Engineer: The target is stationary phase inducible protein CsiE from Enterobacteriaceae: MMPTLAPPSVLSAPQRRCQILLTLFQPGLTATTATFSELNGVDDDIASLDISETGREILRYHQLTLTTGYDGSYRVEGTVLNQRLCLFHWLRRGFRLCPSFITSHFTPALKSELKQRGIARNFYDVPIYKR

The starting minibinder is: SEKEEIIESLRRAREALEDAVENGISDEDLIKLLDEGIDIVKVAIIYYHTTGSEEVLEEFEEFIEVAKILVKMFQ

Structure prediction before any mutation:
Amino acid sequence: MMPTLAPPSVLSAPQRRCQILLTLFQPGLTATTATFSELNGVDDDIASLDISETGREILRYHQLTLTTGYDGSYRVEGTVLNQRLCLFHWLRRGFRLCPSFITSHFTPALKSELKQRGIARNFYDVPIYKR
Amino acid sequence: SEKEEIIESLRRAREALEDAVENGISDEDLIKLLDEGIDIVKVAIIYYHTTGSEEVLEEFEEFIEVAKILVKMFQ
Repeated sequence: MMPTLAPPSVLSAPQRRCQILLTLFQPGLTATTATFSELNGVDDDIASLDISETGREILRYHQLTLTTGYDGSYRVEGTVLNQRLCLFHWLRRGFRLCPSFITSHFTPALKSELKQRGIARNFYDVPIYKR
Repeated sequence: SEKEEIIESLRRAREALEDAVENGISDEDLIKLLDEGIDIVKVAIIYYHTTGSEEVLEEFEEFIEVAKILVKMFQ
């Protein structure tokens, strides 16, 4: 039986860019063009175009610059505030565009990270609003 | 319960963002607030995709509406 083995999905360009951006904001990852080729199932040429388009979008709408380090890894540069707002925007889009990616890529690492930090089920008291 | 804790966390995070927009906040405290909001959203996304809870989805959507206001303020 293979009824649940769907044909390989072909990601649209917006889906590929969403997965690139969400990956760039994951802590502890070093991402290169090859990382995104493997992630998105595309050739390096297509991944490079997707990465360039992602960089153009975050610069235009979020004032963030996508730079490449000496080792070929990508970094998002800009104010921490703009990085956080960009992440909120793309998490909302990813919820609709790439729900499986968010669940499958966030589930084990995210649960482990939040558990290690003690945040998963606690309220956070913001100092300014704490009574 | 886990559901009620997530909903309450989203609600408090949204309210804190609303208060920060209205009353002002230092950049450092705003960054902390956004970091906590992102963590809560990640938990909420996992919970929604695991359980299908419409209550969590509704609170997630309300939180995102406030986040959209913040994005608009900085464009």

All structures and binding effects here are inferred by computation rather than measured.

What verdict would you give binder Ile31 to Arg?

Analyst: Unfavourable; predicted binding goes down. This helix 2 position trades a branched hydrocarbon for a long, charged side chain. Neither version has a reliable placement on the target, so contacts cannot explain the loss.

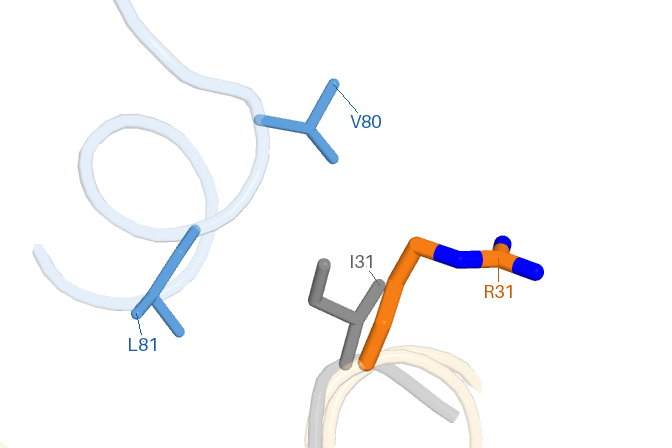
Binder Ile31 to Arg, with the old side chain gray, the new one orange, and target Val80 and Leu81 blue. Dashes in these pictures mark polar contacts in a single prediction; the discussion ignores those that don't recur across predictions.

Engineer: How does Leu34 to Pro affect the bound state?

Analyst: It is predicted to be destabilised. The pose stays uncertain, but proline lacks the backbone NH that helical hydrogen bonding needs, so it may distort helix 2.

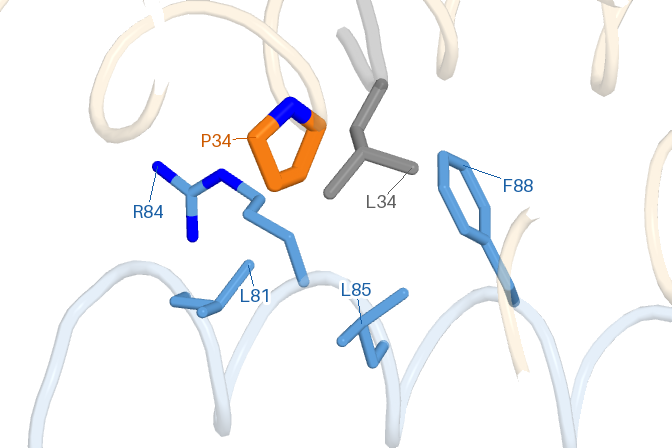
Binder Leu34 to Pro, with target Leu81, Arg84, Leu85 and Phe88.

Engineer: Up, down or flat: binding after Ile64 to Tyr?

Analyst: Flat, as modelled. A credible pose does appear, with this helix 3 tyrosine lying against target His89 and Arg92 and hydrogen bonding to His89. That brings no clear advantage, so the mutation is not kept.

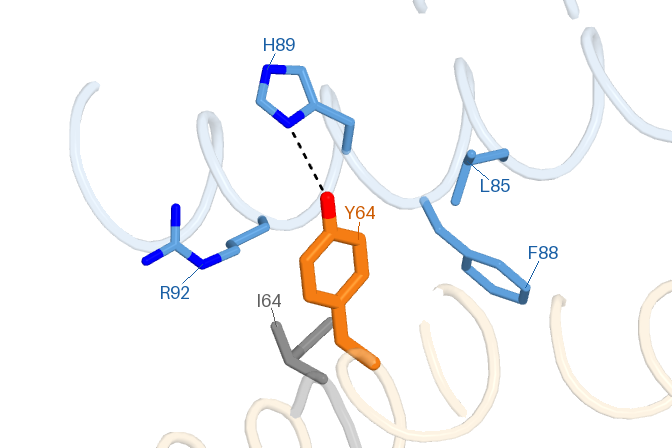
Binder Ile64 to Tyr, with target Leu85, Phe88, His89 and Arg92.

Engineer: What is your verdict on Leu34 to Trp?

Analyst: Unfavourable; expected binding falls, with no dependable pose. Since proline also loses here, the position may need a helix-friendly side chain of moderate size.

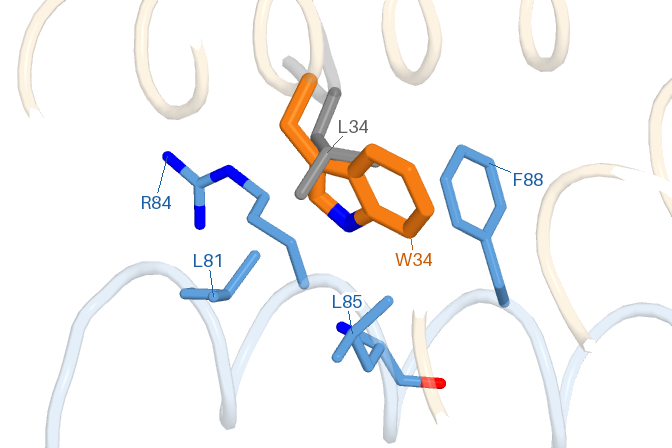
Binder Leu34 to Trp, with target Leu81, Arg84, Leu85 and Phe88.

Engineer: What does Ile46 to Glu do to the bound state?

Analyst: It is essentially unaltered in the prediction. An acid replaces a hydrophobic group on helix 2, but with both placements uncertain, that says little about the position's preference. Isoleucine stays.

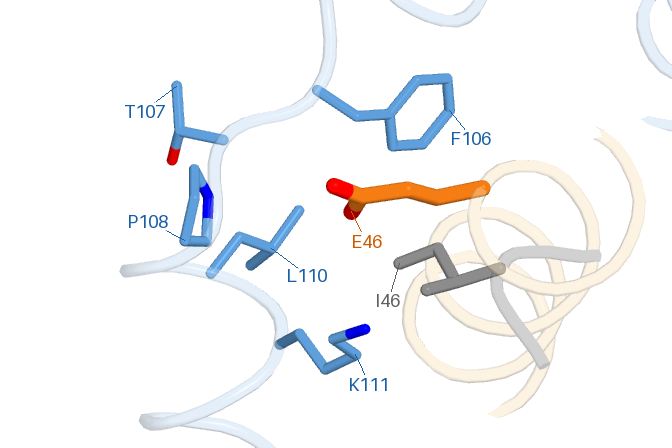
Binder Ile46 to Glu, with target Phe106, Thr107, Leu110 and Lys111.

Engineer: Which way does binding go after Ala20 to Leu?

Analyst: Down, by prediction. The larger side chain on helix 1 might crowd the binder's own fold, though there are no trustworthy contacts to explain the result.

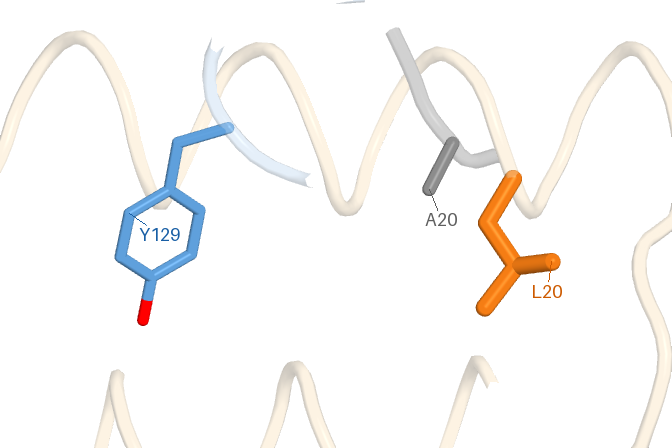
Binder Ala20 to Leu, with target Tyr129.

Engineer: How would you judge Lys42 to His?

Analyst: Unfavourable; computed binding drops. Histidine gives up lysine's reach and most of its charge on helix 2. Either could matter, but the pose is unresolved.

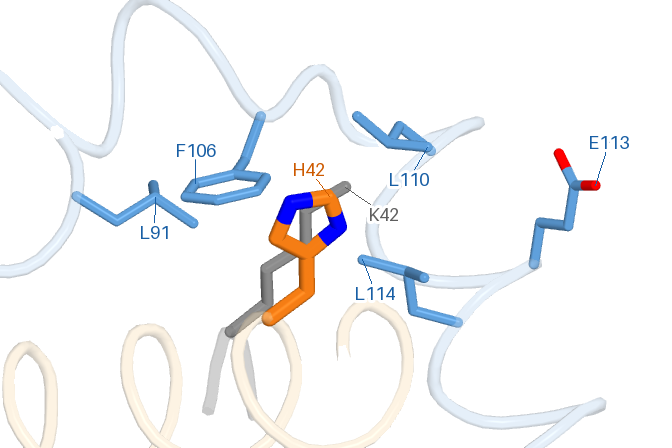
Binder Lys42 to His, with target Leu91, Phe106, Leu110 and Glu113.

Engineer: How does the bound state respond to Ile38 to Asp?

Analyst: It is modelled as less stable. Aspartate is costly to bury and a poor helix former, which may hurt helix 2, although no reliable pose supports either explanation.

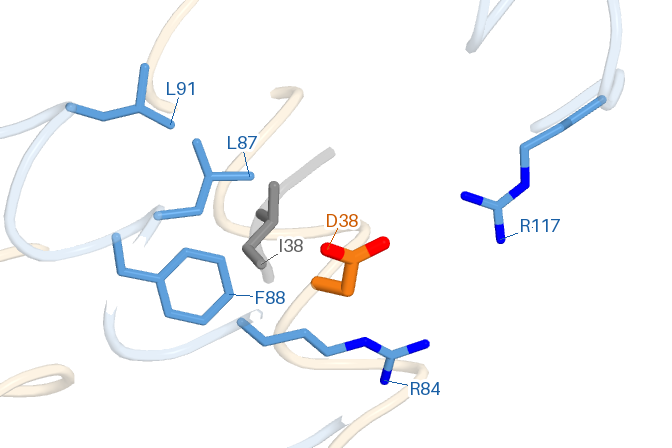
Binder Ile38 to Asp, with target Arg84, Leu87, Phe88 and Leu91.

Engineer: Up, down or flat for Ile31 to Met?

Analyst: Down in the prediction, again without a settled placement. Methionine is hydrophobic yet loses, as arginine does, suggesting that isoleucine's compact, branched shape matters.

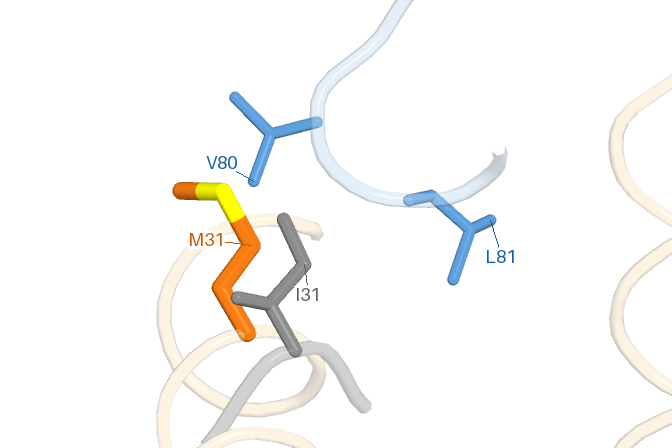
Binder Ile31 to Met, with target Val80 and Leu81.

Engineer: What verdict does Ser26 to Ile get?

Analyst: Unfavourable; predicted binding weakens. This serine sits in the loop before helix 2 and might cap that helix, which isoleucine's side chain cannot do. The uncertain pose offers no explanation.

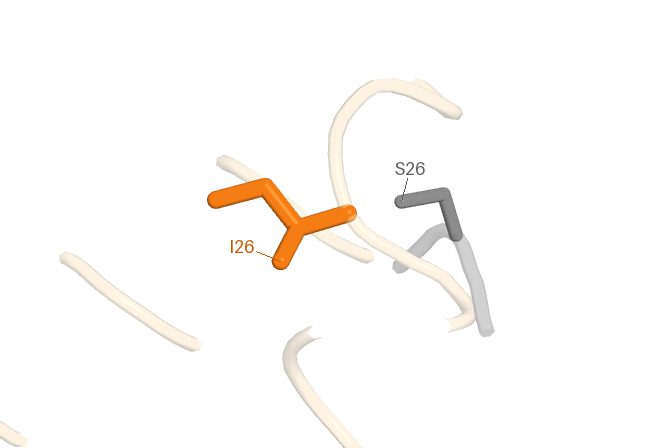
Binder Ser26 to Ile, with the old binder laid onto the new pose and no target residue close enough to draw.

Engineer: How would you characterise the impact of Asp39 to Phe?

Analyst: The bound state is predicted to be greatly stabilised. The previously ill-defined complex takes a definite pose, with this helix 2 ring against target Leu110, Glu113, Leu114, Ile119 and Arg121. It probably covers a hydrophobic patch where aspartate would be poorly solvated and repelled by Glu113. This becomes the parent sequence.

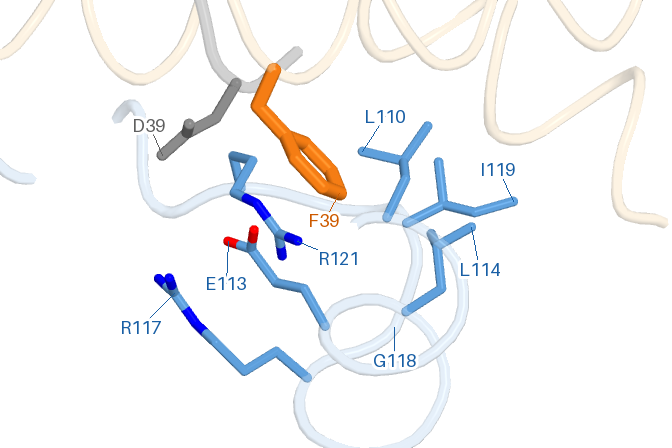
Binder Asp39 to Phe, with target Leu110, Glu113, Leu114, Ile119 and Arg121.

Engineer: From that parent sequence, where does Ile64 to Asp take binding?

Analyst: Up, by a large predicted margin. Isoleucine rests against target Arg92, whereas aspartate forms a salt bridge with it. The pose shifts too: binder Val41 meets target Arg92, binder Ile45 meets target Leu91, and binder His49 hydrogen bonds to target Ser100. Binder Lys68 no longer sits near the like charge of Arg92.

In exchange, binder Leu17 leaves target Phe88, and binder Glu61 loses its salt bridge to target Arg96. Better charge pairing plausibly drives the gain. That fits the flat result for uncharged tyrosine, although that step has a different parent sequence. Asp64 is carried forward.

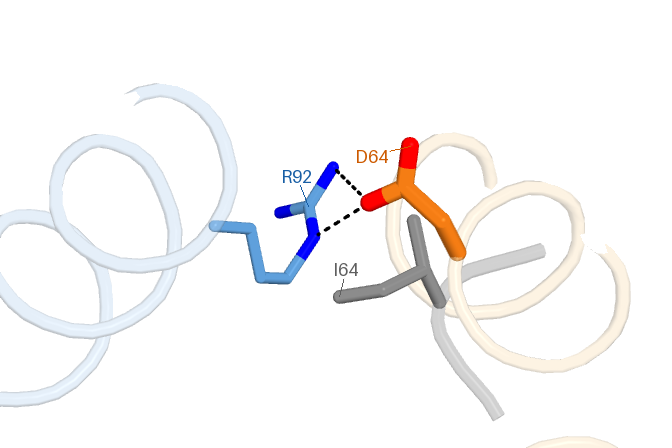
Binder Ile64 to Asp, with target Arg92.

Engineer: What is the verdict on Phe63 to Ser?

Analyst: Unfavourable; modelled binding goes down. On helix 3, the ring lies against target Phe88 and Arg92, while serine hydrogen bonds to Arg92. Binder Gln75 also loses touch with target Tyr61. Binder Leu17 regains Phe88, and binder Asp64 adds packing against Arg92 and a salt bridge to target Arg96, but these apparently cannot replace the ring's broad surface. Phe63 stays.

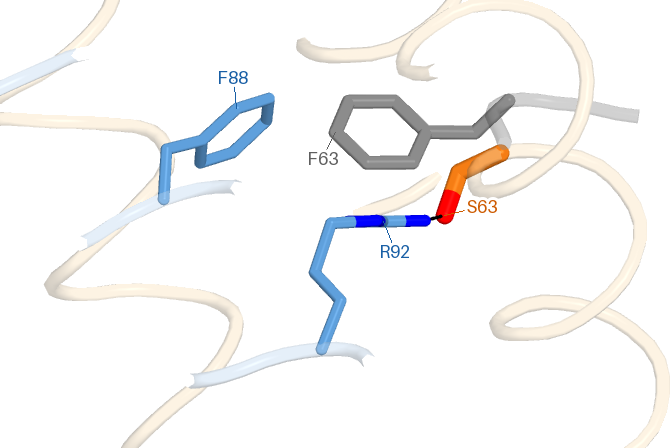
Binder Phe63 to Ser, with target Phe88 and Arg92.

Engineer: What happens to the bound state with Thr51 to Ser?

Analyst: It is computed to be about the same. Neither residue at this helix 2 position touches the target consistently. Binder Ser9 gains contact with target Phe123, and binder Glu61 pairs with target Arg96, without clear benefit. The parent sequence stands.

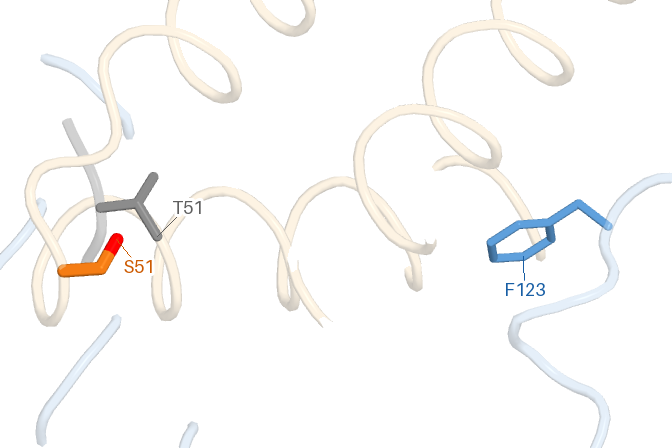
Binder Thr51 to Ser, with target Phe123.

Engineer: Up, down or flat after Phe39 to Tyr?

Analyst: Flat, as predicted. Tyrosine keeps target Leu110 and Glu113, gives up Leu114 and Arg117, and hydrogen bonds to the backbone of target Gly118. The pose shifts, bringing binder Glu5 and Ile6 against target Ile119, and binder Ala13 against target Phe123. Either ring seems to suit this patch, and phenylalanine is retained.

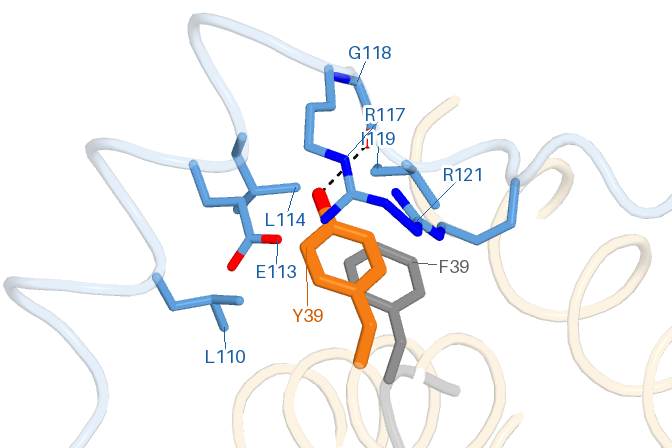
Binder Phe39 to Tyr, with target Leu110, Glu113, Leu114, Arg117 and Gly118.

Engineer: How would you judge Glu15 to Lys?

Analyst: Neutral; expected binding is flat. This helix 1 position makes no lasting target contact with either charge, which probably explains the indifference. The mutation is not kept.

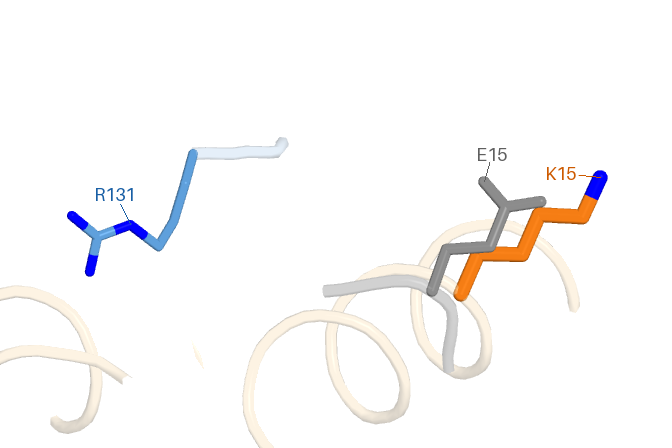
Binder Glu15 to Lys, with target Arg131.

Engineer: Which design comes out best overall?

Analyst: The one carrying Asp39 to Phe and Ile64 to Asp, with a confident interface and far better predicted binding than the start: SEKEEIIESLRRAREALEDAVENGISDEDLIKLLDEGIFIVKVAIIYYHTTGSEEVLEEFEEFDEVAKILVKMFQ

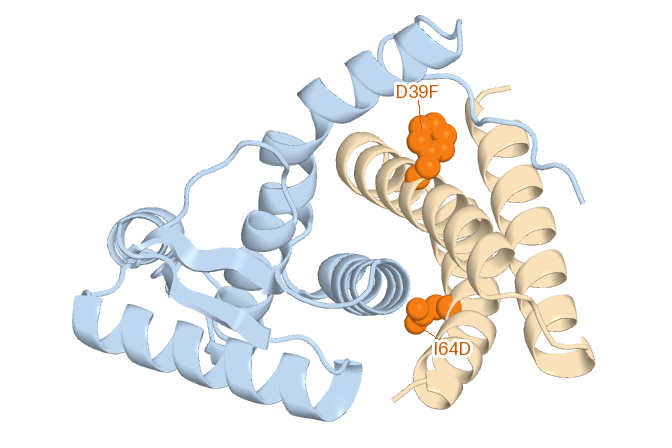
The whole complex, with the target pale blue, the binder pale orange, and binder Phe39 and Asp64 as orange spheres.

Engineer: What does this target want from a binder?

Analyst: The predictions favour an aromatic ring at binder position 39, against target Leu110 and its neighbours, and aspartate at 64, paired with target Arg92. They also favour keeping binder Phe63 against target Phe88 and Arg92.

In the best model, helix 2 carries much of the remaining interface. Its Ile31 covers target Val80 and Leu81, its Leu34 and Ile38 meet target Phe88, and its Lys42 lies against target Leu91 and Phe106. That suggests medium-sized aliphatic groups at 31, 34 and 38, and a long side chain at 42. Binder Asp35 and Glu36 pair with target Arg84 and Arg117, though no step tests them.

The predictions disfavour aspartate at 38 or 39, long flexible residues at 31, proline or tryptophan at 34, histidine at 42, serine at 63, and larger hydrophobic residues at 20 or 26. Added hydrogen bonds alone bring no predicted gain in these variants.